Editing a nanobody against an IrrE-like protein

The target is an IrrE N-terminal-like domain-containing protein from Bacteroidales.

Target sequence: MKIKWFESFPENPTNPARTDMQNGVIEINRQAYNLLPSHTKQFVIHHEMGHFVLKTLDECKADDYALSQMALKTKYSLRNHIDSVYLLARDDVKRKYHALMSVLTVMANLGDKEAIKLLQNR

Starting nanobody, numbered sequentially along the chain: QVQLQESGGGLVQAGGSLRLSCAASGYISNILIMGWYRQAPGKEREFVAAINNGGTTKYADSVKGRFTISRDNAKNTVYLQMNSLKPEDTAVYYCAAGVYDPIVKFYWGQGTQVTVSS

Folding the sequences together gives this model.
């Protein structure tokens, strides 16, 4: 996996990154990426790596990959994950809901009783 | 589905050590987090330790400094090295995996007994 920097993506100028799965390259839109909060910058890299590692175009699976790599880190809270997905998903309600449910799953796995109750009642 | 196979439990003297293993198989690409829980007789199952896919760990306060969770990604196996064991560590230890794939699921192993004698 290699990282290439571009000044911008002319066809998609607000997209901070994308994956060239065939060549194993993560492409960064410098202008969009550099505006992101630090935790969202890290999310973007792991999200794109998820597309490559899992060989998937599914945005929710790539989000879950990022969570699986970043969960428990002191400088990347579960709230940071939700905020990062919400910032980048815009009006993709399914992607936002998936991120919330994935965070609840991690919380439940860590013994959070409220998360366990919420997931049991689904 | 995900299958978890635990091993490494047994009987040990206080102050001794054991290493538990949990091998994961099946649709393991969807695992968000893996960890260990334990349940002593008459008590609720409690969190012991967790590890993410990147190797970052979290521990219950009662085991910090004595237990170490680790991961071999090539074998999809998670380990719990338990040192300085105490009688209060006696429990059935369960491996757990958190997965979200249209239905939230919490996969468990069958458990392995750890008994620490005085």
């Amino acid at each position: 996996m290699k990282i290439k920097w571009f000044e911008s993506f002319p066809e998609n100028p607000t997209n901070p990154a994308r994956t060239d799965m065939q060549n194993g390259v993560i492409e960064i839109n410098r202008q969009a990426y550099n505006l992101l909060p630090s935790h969202t910058k890290q999310f973007v890299i792991h999200h794109e790596m998820g597309h490559f590692v899992l060989k998937t175009l599914d945005e929710c699976k790539a989000d879950d990959y990022a969570l699986s790599q970043m969960a428990l880190k002191t400088k990347y809270s579960l709230r940071n994950h939700i905020d990062s997905v919400y910032l980048l998903a815009r009006d993709d309600v399914k992607r936002k809901y998936h991120a919330l449910m994935s965070v609840l799953t991690v919380m439940a796995n860590l013994g959070d009783k409220e998360a366990i109750k919420l997931l049991q009642n689904r | 589905q995900v299958q978890l196979q635990e091993s490494g439990g047994g009987l040990v003297q206080a102050g001794g050590s054991l290493r538990l293993s949990c091998a994961a198989s099946g649709y393991i690409s969807n695992i968000l987090i893996m960890g260990w829980y334990r349940q002593a007789p008459g008590k609720e199952r409690e969190f012991v330790a967790a590890i993410n896919n990147g190797g970052t760990t979290k521990y219950a306060d009662s085991v910090k400094g004595r237990f170490t969770i680790s991961r071999d990604n090539a074998k999809n196996t998670v380990y719990l090295q338990m040192n300085s064991l105490k009688p209060e560590d006696t429990a059935v230890y369960y491996c757990a995996a958190g997965v979200y794939d249209p239905i939230v699921k919490f996969y468990w192993g069958q458990g392995t007994q750890v008994t620490v004698s005085s």

All the structures and outcomes here are computed predictions, not laboratory measurements.

The first trial changes the binder's alanine 50 to lysine in CDR2 and tyrosine 100 to leucine in CDR3. Ala50 grazes the target's Leu72 and Leu110, while Tyr100 rests against its His98, Met101 and Ser102. Is predicted binding better, worse or tied? Far worse, so the starting design remains the parent sequence. The variant has no reliable pose. A long, charged lysine may fit poorly beside leucines, though losing the tyrosine ring could matter too.

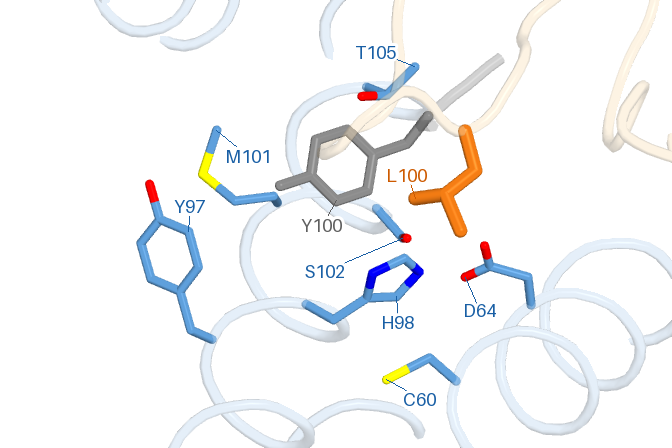
Tyrosine 100 to leucine, overlaid on the parent pose near the target's His98, Met101 and Ser102, with the old side chain gray, the new one orange and target residues blue. Dashes in these pictures mark polar contacts in a single prediction; a bond that most other predictions lack is treated as absent in the text.

What about leucine 32 to methionine with asparagine 53 to lysine? In CDR1, Leu32 touches the target's Asp64, Ser102, Thr105 and Val106, and in CDR2, Asn53 hydrogen-bonds to its Ser68. The pair is predicted to weaken the association and is dropped. The placement becomes uncertain, perhaps because lysine cannot mimic the short amide and methionine is more flexible than leucine.

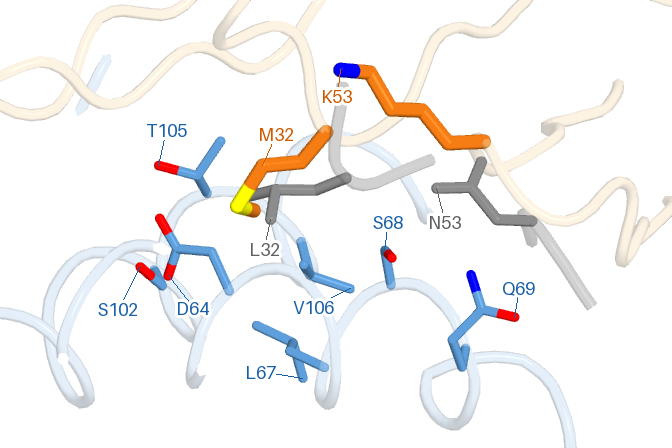
Leucine 32 to methionine and asparagine 53 to lysine, with the target's Asp64, Ser68 and Val106.

Tyrosine 100 to leucine returns, now with phenylalanine 106 to tyrosine. Tyr100 lies along the target's His98, Met101 and Ser102, and Phe106, also in CDR3, meets its Ala108 and Asn109. Does modelled binding go up, go down or stay flat? Down sharply, and the parent sequence stands. No dependable complex emerges. Leu100 has now featured in two large losses, which suggests a poor fit without isolating it.

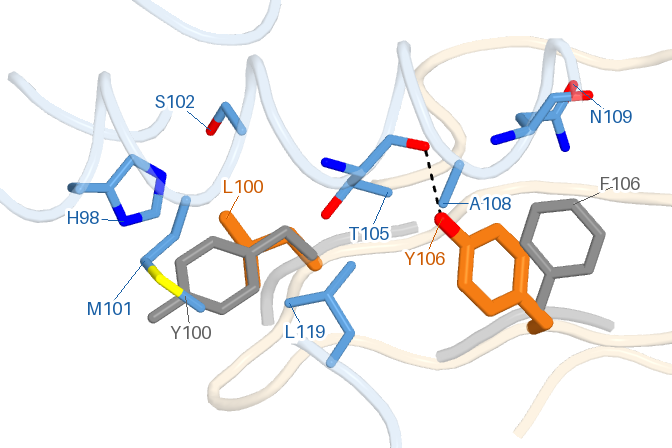
Tyrosine 100 to leucine and phenylalanine 106 to tyrosine, with the target's His98, Met101, Ala108 and Asn109.

Next come valine 104 to lysine and phenylalanine 106 to tryptophan, both in CDR3. Val104 has no consistent partner, while Phe106 touches the target's Ala108 and Asn109. How does the prediction compare? It is better, and both edits enter the parent sequence. Lys104 reaches the target's Thr105, and Trp106 lies against its Asn109. The binder also shifts: its Leu32 leaves the target's Asp64, Ser102 and Thr105 for Tyr65 and Ser68, and its Ile33 joins in at Ser68. The larger side chains may favor this new seating, though their shares cannot be separated.

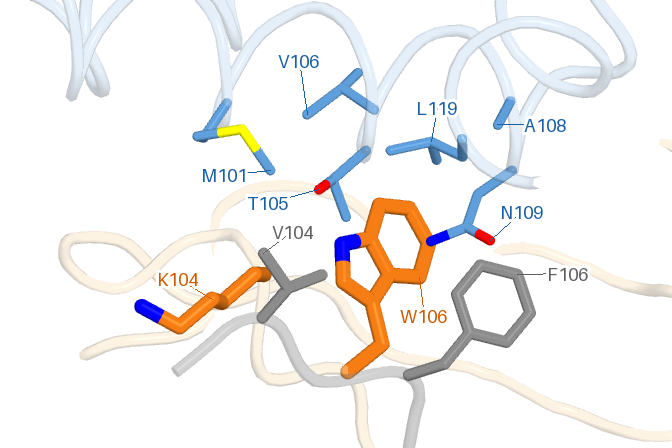
Valine 104 to lysine and phenylalanine 106 to tryptophan, with the target's Thr105, Ala108 and Asn109.

Do alanine 50 to arginine and glycine 54 to alanine weaken or strengthen the association? In CDR2, Ala50 now sits against the target's Leu72, and Gly54 skims its Gln69. They are predicted to weaken it greatly, and neither is kept. The model cannot place the binder with confidence. Arginine, like lysine, may be too big beside that leucine, and alanine could restrict a turn that glycine allows.

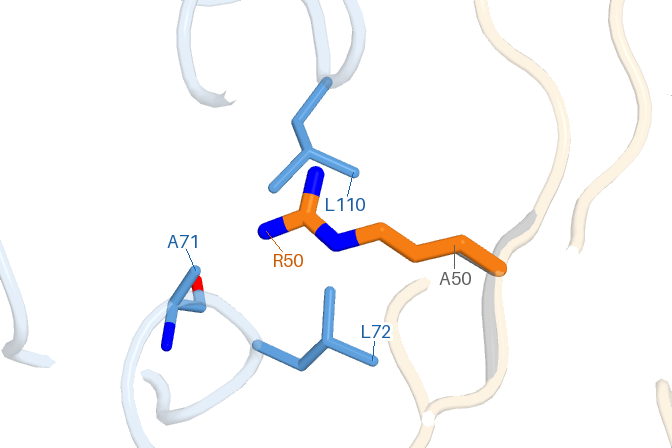
Alanine 50 to arginine, overlaid on the parent pose beside the target's Ala71, Leu72 and Leu110.

Another CDR2 trial pairs isoleucine 51 to valine with lysine 58 to valine. Ile51 only brushes the target's Leu72, whereas Lys58 leans on it. Which way does computed binding move? Far down, leaving the parent sequence as it is. There is no trustworthy pose to inspect, but lysine's hydrocarbon stem can cover a leucine from a distance that valine may not span.

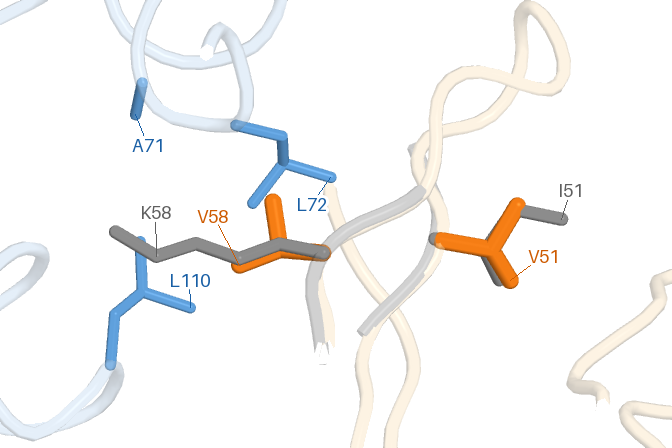
Isoleucine 51 to valine and lysine 58 to valine, overlaid on the parent pose near the target's Leu72 and Leu110.

Is lysine 58 to arginine, with tryptophan 106 to phenylalanine, better, worse or a tie? Lys58 contacts the target's Leu72, and Trp106 its Asn109. The prediction is worse, so both edits are discarded. Arg58 keeps the Leu72 contact and adds a hydrogen bond to its backbone, while Phe106 regains the target's Ala108. The binder's Leu32 slides back to its starting partners, hinting that the smaller ring at 106 supports the newer pose less well.

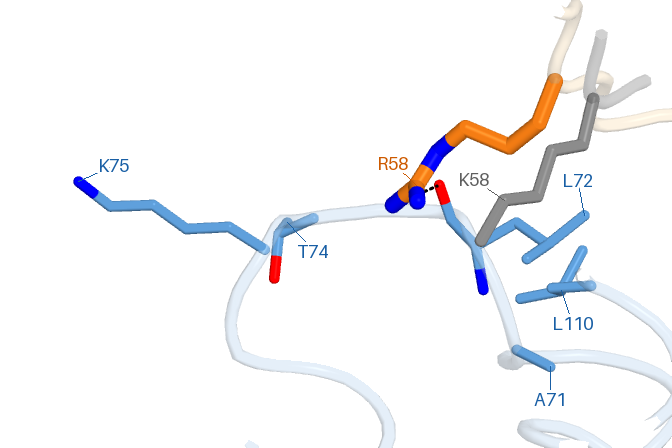
Lysine 58 to arginine, with the target's Ala71, Leu72 and Leu110.

Isoleucine 33 to valine and alanine 50 to glycine each remove a carbon. Ile33 touches the target's Ser68, and Ala50 its Leu72. What happens to the association? It is predicted to weaken a great deal, and the parent sequence holds. The pose is unresolved. Trimming both side chains may leave gaps where close contact is needed.

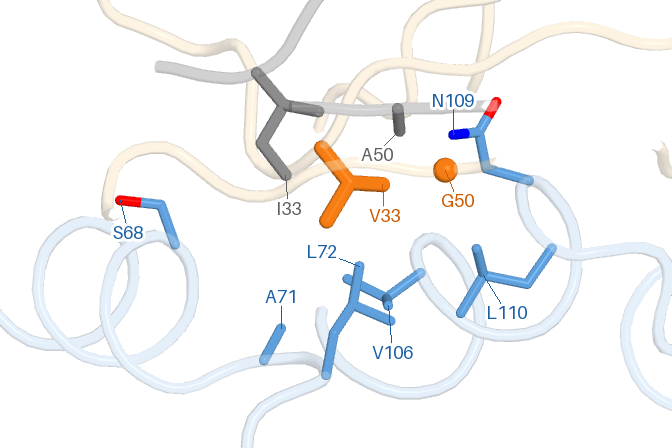
Isoleucine 33 to valine and alanine 50 to glycine, with the target's Ser68, Leu72 and Leu110.

Does expected binding rise or fall with leucine 32 to arginine and threonine 57 to serine? Leu32 nestles against the target's Tyr65 and Ser68, and Thr57, in CDR2, makes glancing contact with its Leu72. It falls steeply, and the edits are set aside. No convincing placement is found. Arginine is the more drastic edit and may disrupt a snug contact with the tyrosine ring, but it is not tested alone.

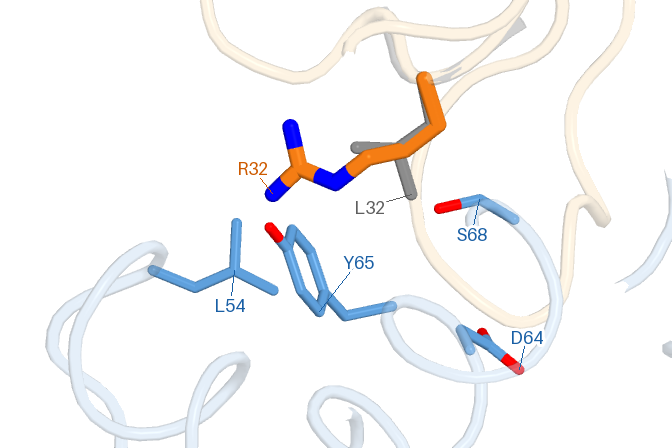
Leucine 32 to arginine, overlaid on the parent pose near the target's Asp64, Tyr65 and Ser68.

The next edits are asparagine 52 to histidine and tyrosine 100 to asparagine. In CDR2, Asn52 hydrogen-bonds to the backbone of the target's Ser68 and touches its Leu72. Tyr100 now meets the target's Leu54 and Lys61. Better, worse or even? Far worse in the prediction, so neither stays. The complex is too uncertain to read, though histidine's ring may miss the backbone bond that the amide makes.

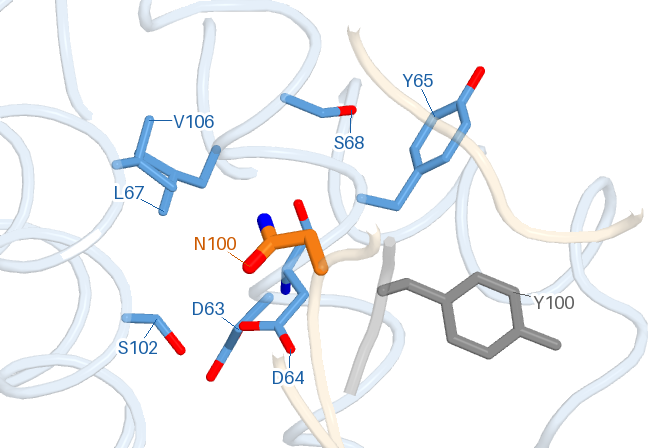
Tyrosine 100 to asparagine, overlaid on the parent pose with the target's Asp64, Tyr65 and Ser68.

At the same positions, do asparagine 52 to phenylalanine and tyrosine 100 to serine strengthen or weaken the association? Again Asn52 starts at the target's Ser68 and Leu72, and Tyr100 at its Leu54 and Lys61. They weaken it in the model and are not carried forward. Phe52 spreads over the target's Ala71, Leu72, Val106 and Leu110, and Ser100 hydrogen-bonds to its Asp64 and His98. But the pose shifts, and the binder's positions 32, 33 and 52 all lose Ser68. The new contacts apparently do not repay that loss.

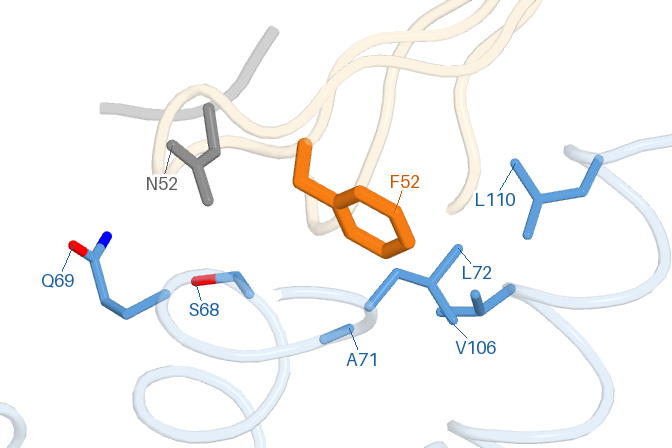
Asparagine 52 to phenylalanine, with the target's Ala71, Leu72, Val106 and Leu110.

Now take asparagine 52 to tyrosine and glycine 54 to tyrosine. Asn52 bonds to the backbone of the target's Ser68, and Gly54 lightly touches its Gln69. Up, down or flat? Predicted binding goes a long way down, and the parent sequence is retained. The binder has no clear position, possibly because two large rings crowd CDR2 against the target helix.

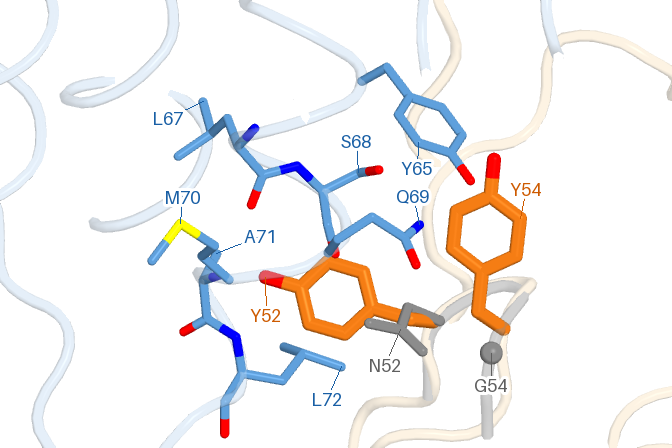
Asparagine 52 to tyrosine and glycine 54 to tyrosine, overlaid on the parent pose near the target's Ser68, Gln69 and Leu72.

How do lysine 58 to glutamine and tyrosine 100 to aspartate compare with the parent sequence? Lys58 rests on the target's Leu72, and Tyr100 on its Leu54 and Lys61. They are predicted to be much worse and are left behind. With no reliable structure the cause stays open, but both replacements are shorter and offer less nonpolar surface to those leucines.

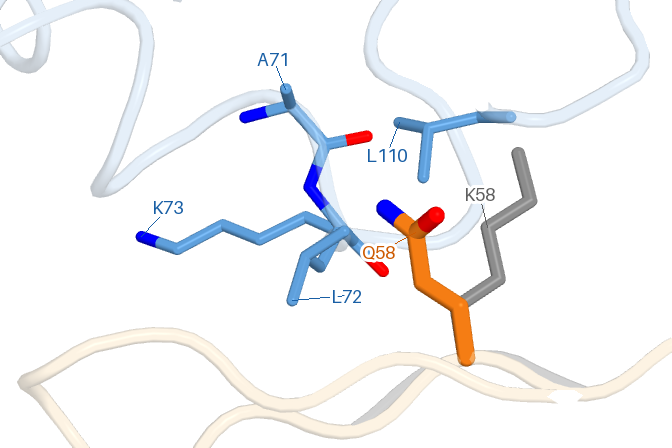
Lysine 58 to glutamine, overlaid on the parent pose near the target's Leu72 and Lys73.

Alanine 50 to arginine comes back, joined by aspartate 101 to glutamate in CDR3. Ala50 touches the target's Leu72, and Asp101 its Lys61. Is the association stronger or weaker? The model makes it far weaker, and nothing is adopted. The pose is again uncertain. Since glutamate preserves the charge and Arg50 has appeared in a large loss before, crowding at position 50 is the likelier cause.

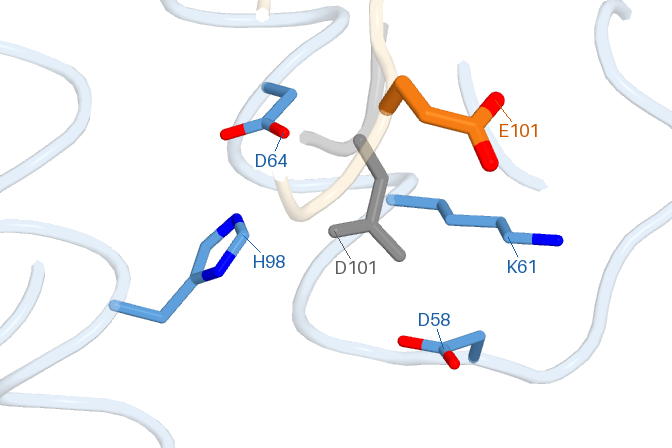
Aspartate 101 to glutamate, overlaid on the parent pose near the target's Asp58, Lys61 and Asp64.

Where does binding go with isoleucine 33 to leucine and tryptophan 106 to phenylalanine? Ile33 contacts the target's Ser68, and Trp106 its Asn109. Down, by prediction, so the parent sequence carries on. Leu33 meets the target's Leu72, Asn109 and Leu110, Phe106 adds its Ala108, and the binder's Leu32 retreats to its starting site. Both returns to Phe106 bring this slide, which suggests that tryptophan helps hold the preferred pose.

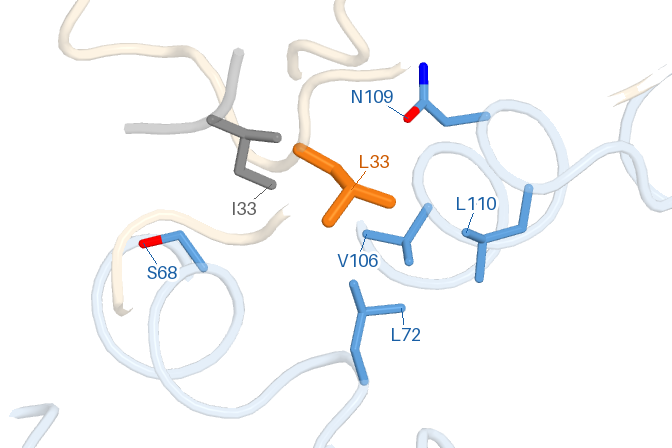
Isoleucine 33 to leucine, with the target's Ser68, Leu72, Asn109 and Leu110.

Consider isoleucine 33 to glutamate with asparagine 53 to threonine. Ile33 lies against the target's Ser68, while Asn53 now just grazes its Gln69. Is the result better, worse or level? It is computed to be far worse, and both edits are dropped. No pose is dependable. Covering a carboxylate near the target's Leu72 and Val106 would probably be costly.

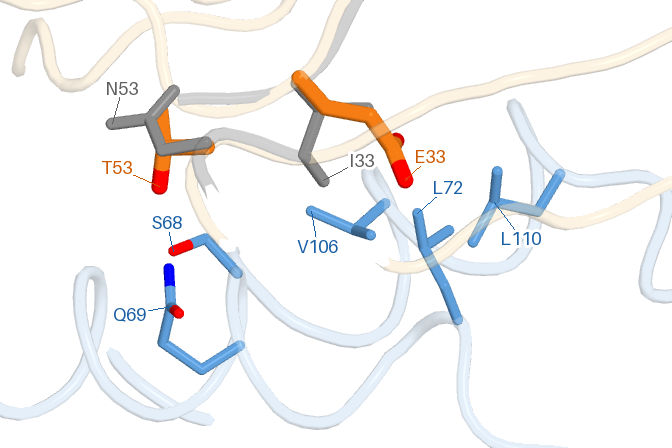
Isoleucine 33 to glutamate and asparagine 53 to threonine, overlaid on the parent pose near the target's Ser68, Gln69, Leu72 and Val106.

Do tyrosine 100 to glutamate and aspartate 101 to serine weaken or strengthen the association? Tyr100 touches the target's Leu54 and Lys61, and Asp101 also meets that lysine. They are predicted to strengthen it, and both join the parent sequence. Glu100 keeps the Leu54 contact, the binder's Asn30 gains one there, and Ser101 only brushes Lys61. These contacts do not really explain the gain. Moving the negative charge along the loop onto a longer side chain may suit a patch that mixes acidic and basic residues.

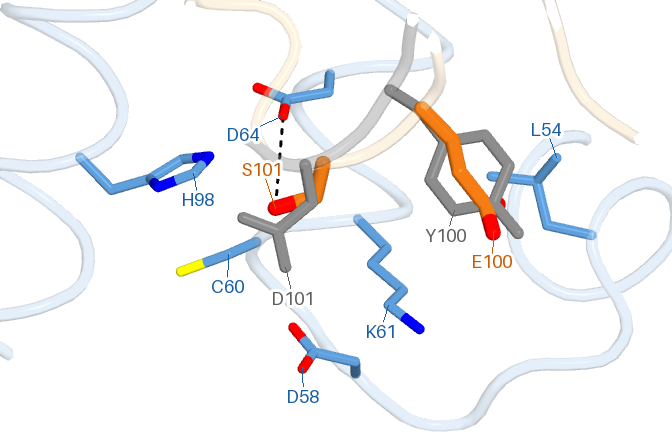
Tyrosine 100 to glutamate and aspartate 101 to serine, with the target's Leu54, Asp58, Lys61 and Asp64.

Further along CDR3 come isoleucine 103 to proline and lysine 104 to valine. Ile103 makes a backbone hydrogen bond to the target's Asp64 and touches its Ser68, Ser102 and Val106. Lys104 by now lies against the target's Met101 and Ser102. Does modelled binding rise, fall or hold? It rises, and the parent sequence takes both edits. The positions roughly trade places: Pro103 covers Met101 and Ser102, while Val104 meets Asp64, Ser102 and Val106 and forms a backbone hydrogen bond to Ser102. The binder's Leu32 also gains Asp64, and Glu100 moves from Leu54 to Lys61, close to Asp64's like charge. Proline may stiffen the loop in a shape that finally gives valine a place to sit.

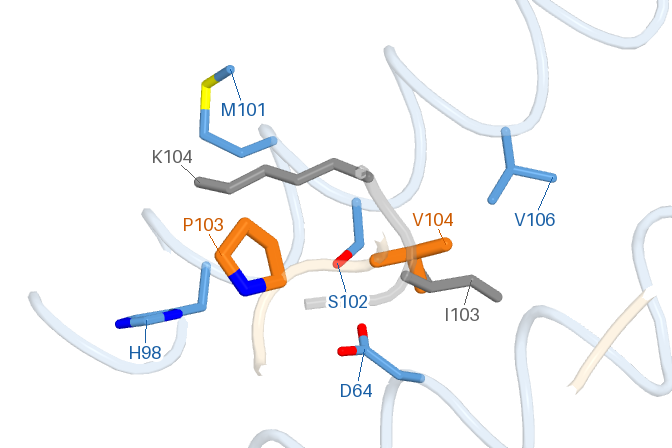
Isoleucine 103 to proline and lysine 104 to valine, with the old binder overlaid on the new pose beside the target's Asp64, Met101, Ser102 and Val106.

What of leucine 32 to threonine with asparagine 52 to tyrosine? Leu32 contacts the target's Asp64, Tyr65 and Ser68, and Asn52 bonds to the Ser68 backbone and touches Leu72. The prediction is far worse, and the parent sequence is unchanged. The binder cannot be placed reliably, perhaps because both edits disturb its hold around Ser68.

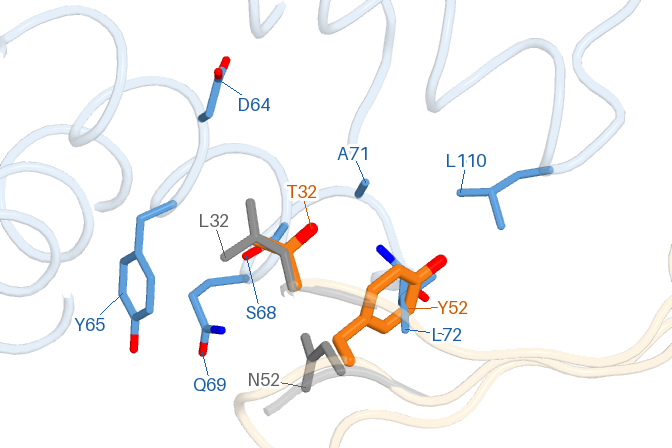
Leucine 32 to threonine and asparagine 52 to tyrosine, overlaid on the parent pose near the target's Tyr65, Ser68 and Leu72.

The best design overall carries Glu100, Ser101, Pro103 and Trp106, with position 104 back at its original valine. It is predicted to bind far better than the start, with a confidently modelled interface.

Its sequence: QVQLQESGGGLVQAGGSLRLSCAASGYISNILIMGWYRQAPGKEREFVAAINNGGTTKYADSVKGRFTISRDNAKNTVYLQMNSLKPEDTAVYYCAAGVESPPVKWYWGQGTQVTVSS

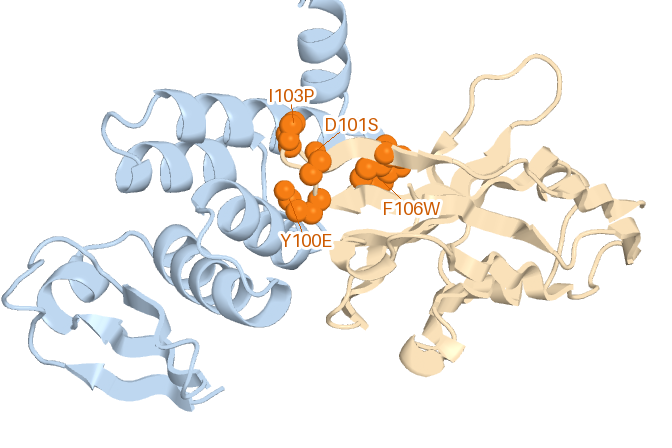
The final complex, with the target pale blue, the binder pale orange and the side chains that differ from the start as orange spheres.

What does this target want? Around its Tyr65, Ser68 and Leu72, the predictions favor keeping CDR1 and CDR2 as they are: nonpolar Leu32 and Ile33, a small Ala50, an amide at 52 to bond with the Ser68 backbone, and Thr56 and the long stem of Lys58 against Leu72. The binder's framework contributes too, with Tyr37 bonding to the backbone of the target's Asn109 and Phe47 covering its Leu110.

The predicted gains all come from CDR3. They favor Glu100, paired with Ser101, near the target's Lys61, then compact, nonpolar Pro102, Pro103 and Val104 along its helix from His98 to Val106, and a broad Trp106 against its Val106 and Asn109.

The predictions disfavor variants with charge at binder positions 32, 33 or 50, rings at 52, shorter side chains at 58, or a return to phenylalanine at 106. Every edit is tested with a partner, so these preferences are inferences from combinations.